The binder covered a patch of the Mind bomb SH3 repeat domain-containing protein where loops meet strands. On this surface, two tryptophans lay among polar side chains, with a group of aspartates to one side and a glutamate and an arginine to the other.

Target sequence: MKRKNCVAGQCVQVKKKEQTNGWFQARYRGQFGIIKYLDDDGDVHVEFGDGSQDWGKPHELKKVQGDAS

Starting binder, a helical miniprotein of 85 residues: SEPRRRMRRIAEEAARALGQDLSDEEYYELIPEYANNILQFLIAIGAPPARIMRTKREMKRAKDENKDPRVVLRKVYEIMLRVLQ

Backbone model:
Amino acid sequence: MKRKNCVAGQCVQVKKKEQTNGWFQARYRGQFGIIKYLDDDGDVHVEFGDGSQDWGKPHELKKVQGDAS
Amino acid sequence: SEPRRRMRRIAEEAARALGQDLSDEEYYELIPEYANNILQFLIAIGAPPARIMRTKREMKRAKDENKDPRVVLRKVYEIMLRVLQ
């Protein structure tokens, strides 16, 4: 996923395959979440359906069809 | 406090993992989990955002600089002990 598209409220899916230099926990692979924010290091913080949060690199995420409205 | 008790239990789990002969893949899978636990702990105790960011950067550097995931996990464990002080 491109960094410019990592905006708060965007629905994403964590990629199912392990990604190079990835930081999302393995339990989230394939899971859907909502981007909360992009931090100063360019890491994307995501909240998942159970209310838990994780962070990782934009390239670990796929944009879900973006009807956030 | 509840955050400190949880972090202490997690540190005990990390210490046990370091004492085992896990595969590299198994150690690699633990690193993001423990890193997230450390950051959630710092958030829960109200640590300044700058401290949280520095701690995250320290863990990323440990992973970037070390080929052996057991060494990376040991460094993450040392951070657990430091934040518990």

The binder's second helix lay against target W23, Q25 and W55, while its third helix faced both tryptophans and target D39, D41 and D43. Each design added one mutation to the best design so far. All the structures and binding outcomes described here were computed, and none was measured.

The first design carried M53→D, replacing a third-helix methionine that rested against target D39. The prediction was a loss in affinity relative to the starting binder. No reliable bound arrangement emerged, plausibly because the new carboxylate was repelled by the target's aspartates. The methionine was kept.

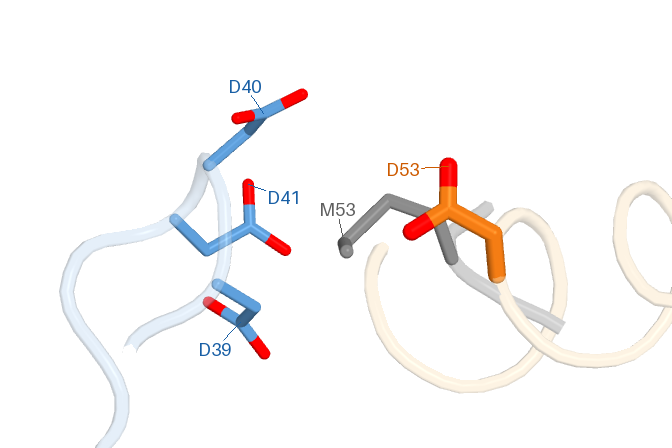
M53→D near target D39, D40 and D41, with the old side chain in gray, the new one in orange and target residues in blue. In every panel, a dashed line is a polar contact in that particular model; some don't hold up in repeat predictions, and the text doesn't count them.

K60→Q changed a lysine on the same helix that lay against target W23 and W55 and formed a salt bridge with target D43, although it also sat near the like charge of target K57. The resulting binder was predicted to grip far less firmly, and it could not be placed with confidence. Lysine probably suited this site by offering a hydrocarbon stem to the rings and a charged tip to the aspartate, so it stayed.

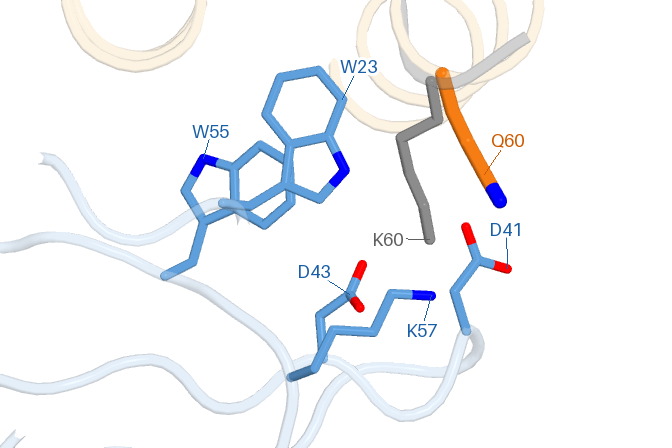
K60→Q, overlaid on the earlier pose, with target W23, D41, D43, W55 and K57.

One turn away, K56→Y replaced a lysine that paired with target D39, D41 and D43 and touched target W55. Put briefly, the predicted result was far worse. The complex had no well-defined geometry, and the mutation was dropped. A bulky, neutral ring presumably could not stand in for a positive charge among clustered carboxylates.

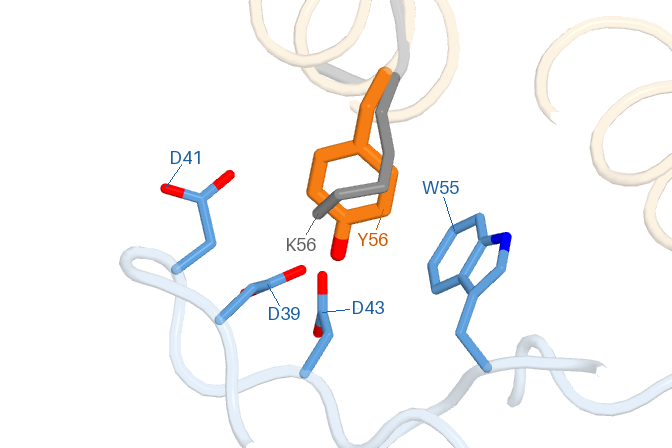
K56→Y, overlaid on the earlier pose, with target D39, D41, D43 and W55.

On the second helix, E29→Y altered a glutamate that only grazed target R29. Binding was expected to be comparable to that of the starting binder, which remained the best design so far. The tyrosine leaned on target A26, apparently trading one marginal contact for another.

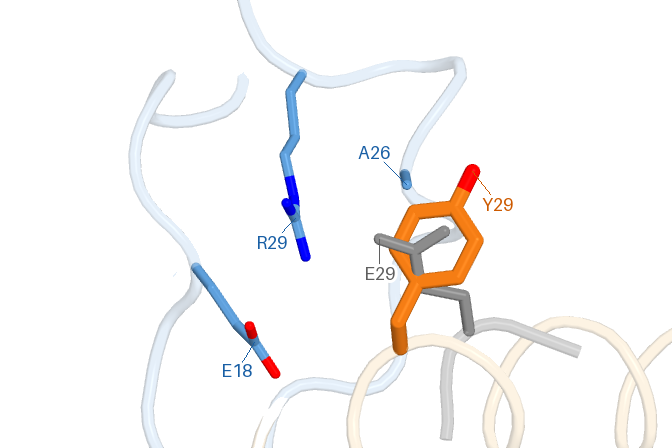
E29→Y with target E18, A26 and R29.

P32→N removed a second-helix proline nestled against target W23 and Q25. After this mutation, the binder showed a large loss in predicted affinity, and its position on the target became uncertain. Proline's compact ring often fits well against aromatic faces and also restricts the backbone, and asparagine may have failed in either role. The proline was retained.

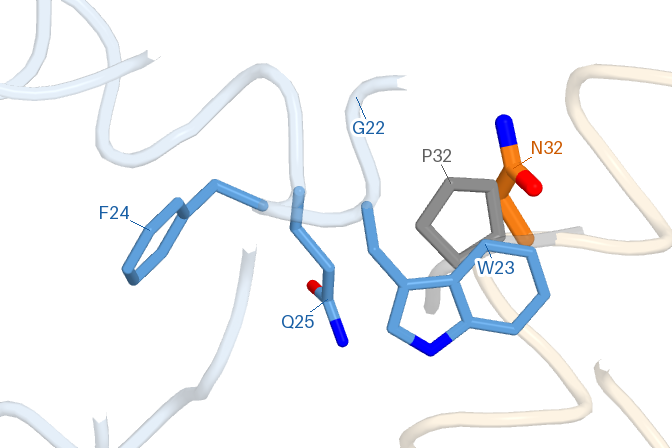
P32→N with target G22, W23, F24 and Q25.

Next door, E33→Q neutralized a glutamate in contact with target Q25. The modelled grip was less firm than that of the best design so far, and the mutation was set aside. No dependable complex was obtained. The glutamate had formed no salt bridge with the target, so its contacts did not explain the loss.

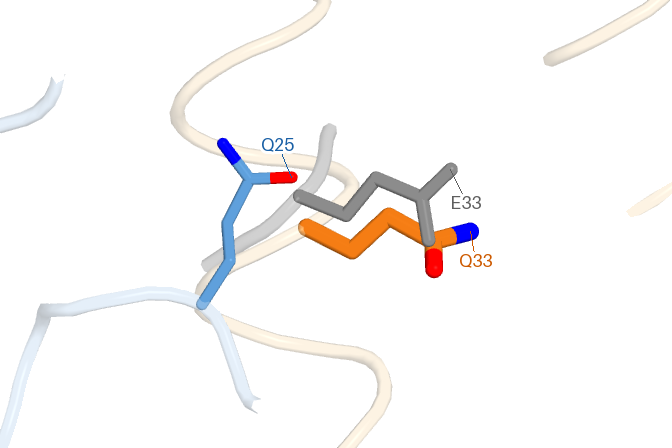
E33→Q beside target Q25.

E33→L offered target Q25 a hydrophobic neighbor in place of the same glutamate. In a word, the forecast was worse. The binder again lacked a clear placement, and the glutamate stayed. Since both replacements removed its charge, that charge may have mattered indirectly, perhaps within the binder itself.

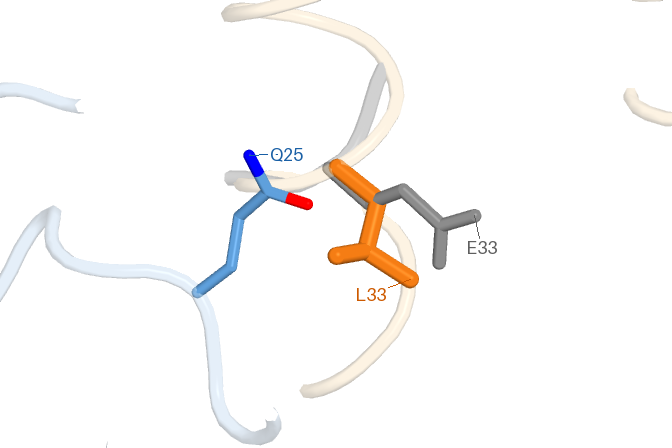
E33→L, overlaid on the earlier pose, beside target Q25.

R57→W exchanged a third-helix arginine that lay along target D41 and formed a salt bridge with it. Binding was predicted to be far poorer, and the mutation was rejected. With no trustworthy structure to inspect, the likeliest causes were the lost charge pair and the bulk of the indole ring.

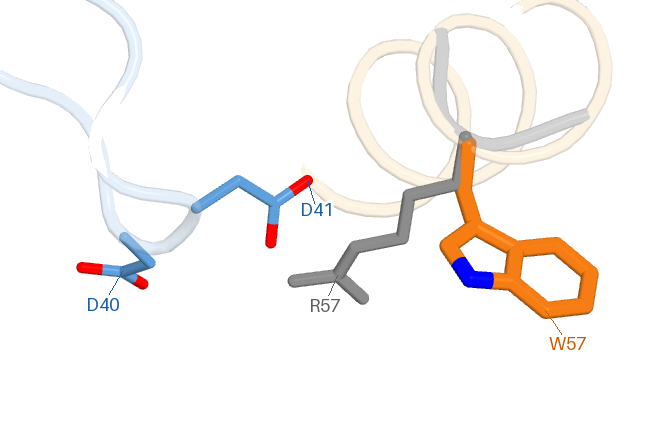
R57→W, overlaid on the earlier pose, with target D40 and D41.

E29→D shortened the glutamate that had brushed target R29 by one methylene group. The binder showed a computed gain in affinity and became the best design so far. The aspartate formed a salt bridge with target R29, probably because the shorter, less flexible side chain held its charge in a more suitable place.

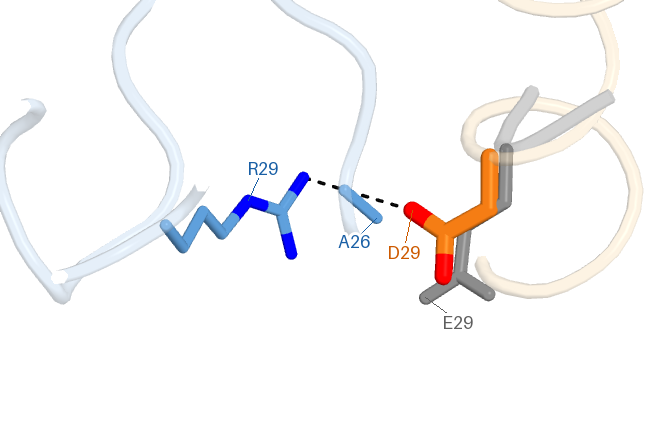
E29→D with target A26 and R29.

With binder D29 carried forward, R57→I replaced the arginine paired with target D41. This binder was expected to hold the target far less firmly, and no convincing complex was found. Two differently shaped hydrophobic residues had now fared badly here, which suggested that the missing charge mattered more than size. The arginine remained.

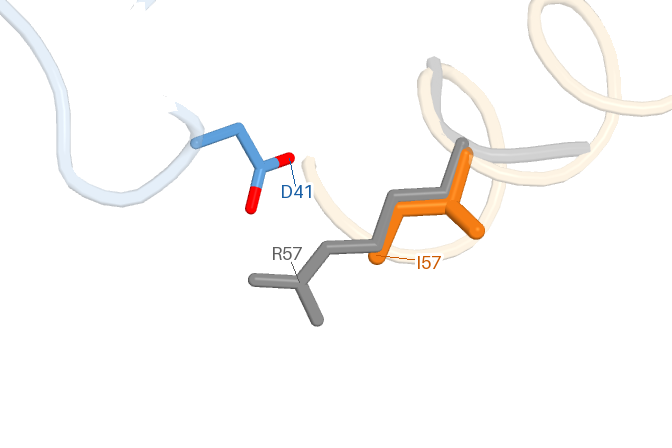
R57→I, overlaid on the earlier pose, beside target D41.

L39→F enlarged a second-helix leucine that sat against target W55. The computed verdict was far worse, and the leucine was kept. The variant had no settled position on the target, perhaps because a rigid phenyl ring did not fit the space beside the tryptophan.

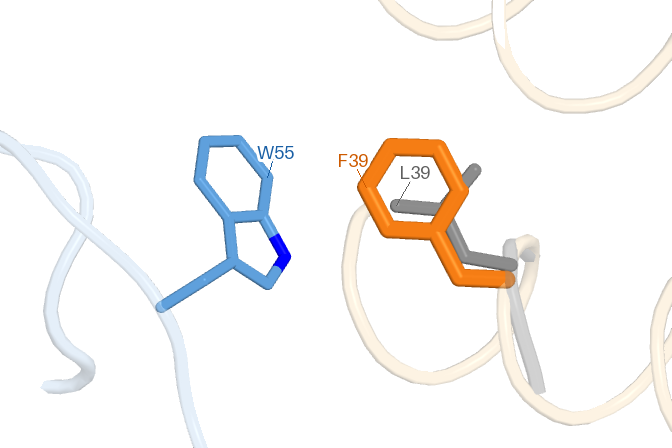
L39→F, overlaid on the earlier pose, beside target W55.

M53→R put a positive charge in place of the methionine touching target D39. Binding was predicted to be better, and the mutation joined E29→D in the best design so far. The arginine made no persistent contact with the target, so no specific pairing explained the gain. Longer-range attraction to the aspartates would account for both this result and the loss with M53→D.

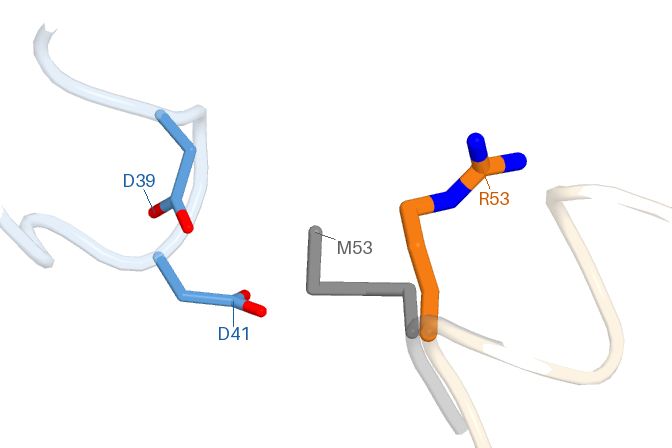
M53→R near target D39 and D41.

K56→M replaced a lysine that, in this background, formed salt bridges with target D39 and D43 and pressed against target D43 and W55. Predicted affinity fell sharply, and the mutation was discarded. The binder could not be positioned reliably. Methionine roughly preserves lysine's length and flexibility, so this result, like that of K56→Y, pointed to a need for the charge.

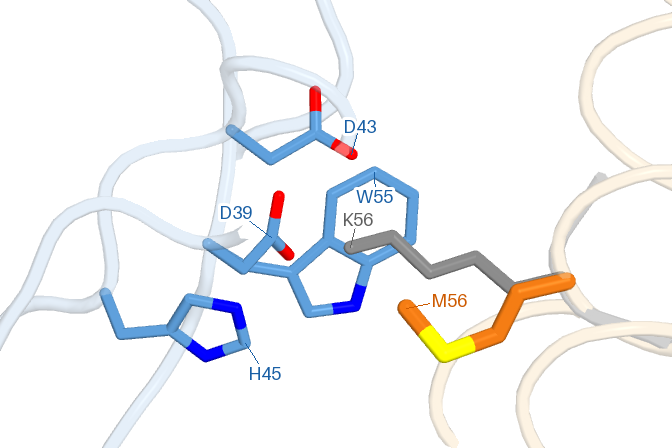
K56→M, overlaid on the earlier pose, with target D39, D43, H45 and W55.

L39→M swapped the leucine on target W55 for an unbranched side chain. It yielded a binder with a weaker predicted grip and was not adopted. The methionine scarcely reached the tryptophan, while binder K56 gained a salt bridge with target D41 and lost its packing against target D43. Together with L39→F, this suggested that leucine's shape mattered as well as its hydrophobicity.

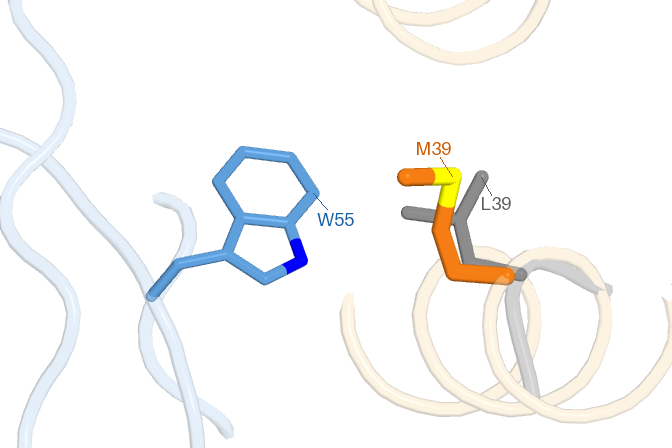
L39→M beside target W55.

K63→I changed a third-helix lysine that lay against target N21 and W23 and donated a hydrogen bond to the backbone of target G22. In short, the prediction was far worse, and the lysine stayed. No clear binding mode remained. Isoleucine's short, branched side chain cannot donate that bond and probably could not reach along the loop.

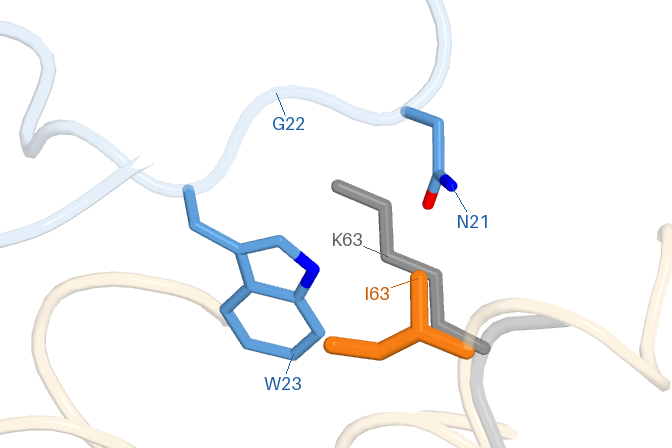
K63→I, overlaid on the earlier pose, with target N21, G22 and W23.

D29→Y replaced the aspartate that paired with target R29 and sat near the like charge of target E18. Binding was expected to be far poorer, so the aspartate was retained. The tyrosine again rested on target A26, and binder K56 lost its packing against target D43. Tyrosine had been a neutral substitute for glutamate here, but this time it displaced a salt bridge, which probably contributed to the different result.

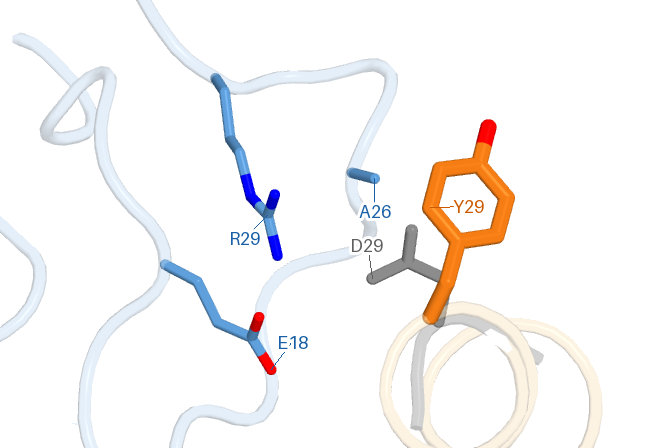
D29→Y with target E18, A26 and R29.

N36→K lengthened a second-helix side chain that touched target Q25. The binder gained in predicted affinity, and the mutation was carried forward. The lysine hydrogen-bonded to the backbone of target W23 and W55, lay against target Q25 and W55, and formed a salt bridge with target D54. Elsewhere, binder K56 exchanged packing on target D43 for a salt bridge with target D41, while binder I31 and K63 lost packing on target W23 and N21, respectively. Reaching the backbone oxygens and a previously unpaired aspartate seemed to outweigh those losses.

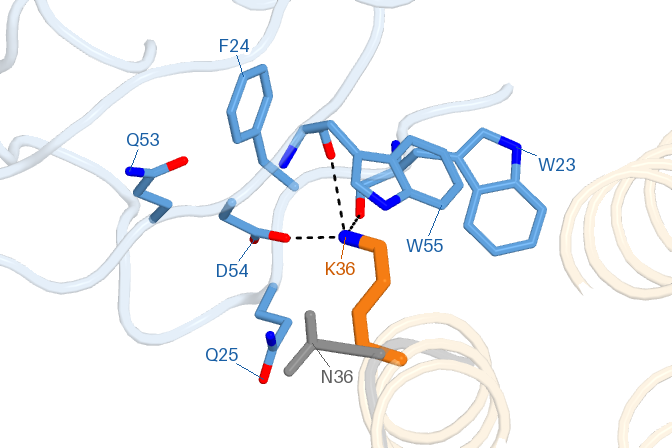
N36→K with target W23, F24, Q25, Q53, D54 and W55.

P32→W placed a large aromatic residue where the proline met target W23 and Q25. The modelled grip was far weaker than that of the best design so far, and the proline was kept. No credible bound structure emerged. As both asparagine and tryptophan had fared badly, the site probably depended on proline's particular shape or backbone geometry.

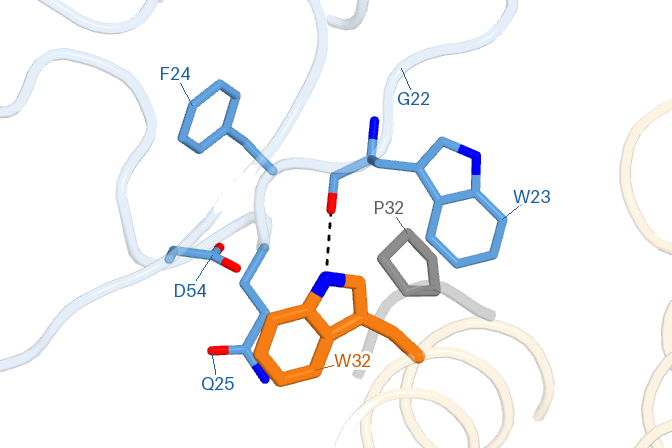
P32→W with target G22, W23, F24, Q25 and D54.

Y28→R replaced a second-helix tyrosine that made only glancing contact with target E18. In a word, predicted binding was better, and the mutation was adopted. The arginine lay against target E18 and formed a salt bridge with it, and binder K63 gained a hydrogen bond to target N21. A long, positive side chain likely made use of a charge that tyrosine had left unmatched.

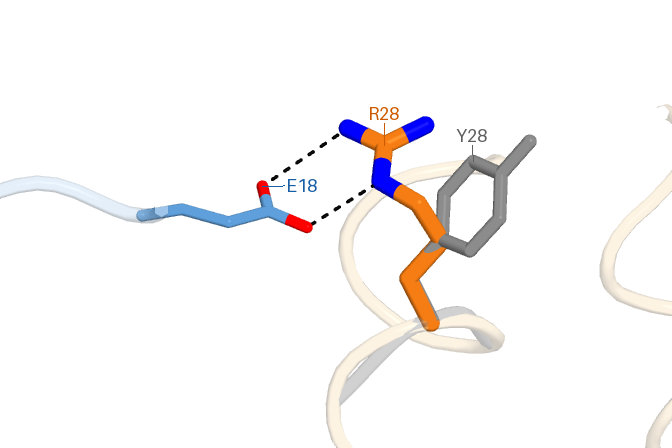
Y28→R beside target E18.

The best design overall combined Y28→R + E29→D + N36→K + M53→R. Its interface was modelled with confidence, and it was predicted to bind far better than the starting binder.

Final sequence: SEPRRRMRRIAEEAARALGQDLSDEEYRDLIPEYAKNILQFLIAIGAPPARIRRTKREMKRAKDENKDPRVVLRKVYEIMLRVLQ

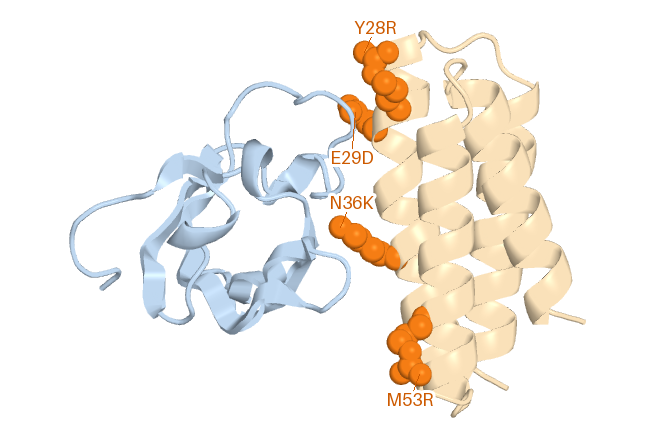
The whole final complex, with the target in pale blue, the binder in pale orange and the side chains that differ from the start as orange spheres.

Taken together, the predictions favored long, positive side chains facing the target's acidic residues. Binder K56, R57 and K60 served the cluster of target D39, D41 and D43, with binder R53 probably helping from a distance. Binder K36 reached target D54 and nearby backbone oxygens, and binder R28 met target E18. Opposite target R29 the preference reversed, favoring a short acidic residue at binder position 29.

Around the target's tryptophans, the predictions favored a close fit, with binder P32 on target W23, binder L39 on target W55, and binder K63 lying along target W23 to hydrogen-bond with its loop. They disfavored neutral replacements for the interface lysines and arginine that were tested, an acid at binder position 53, tyrosine in place of binder D29, removal of the charge on binder E33, and changes of shape at binder positions 32 and 39.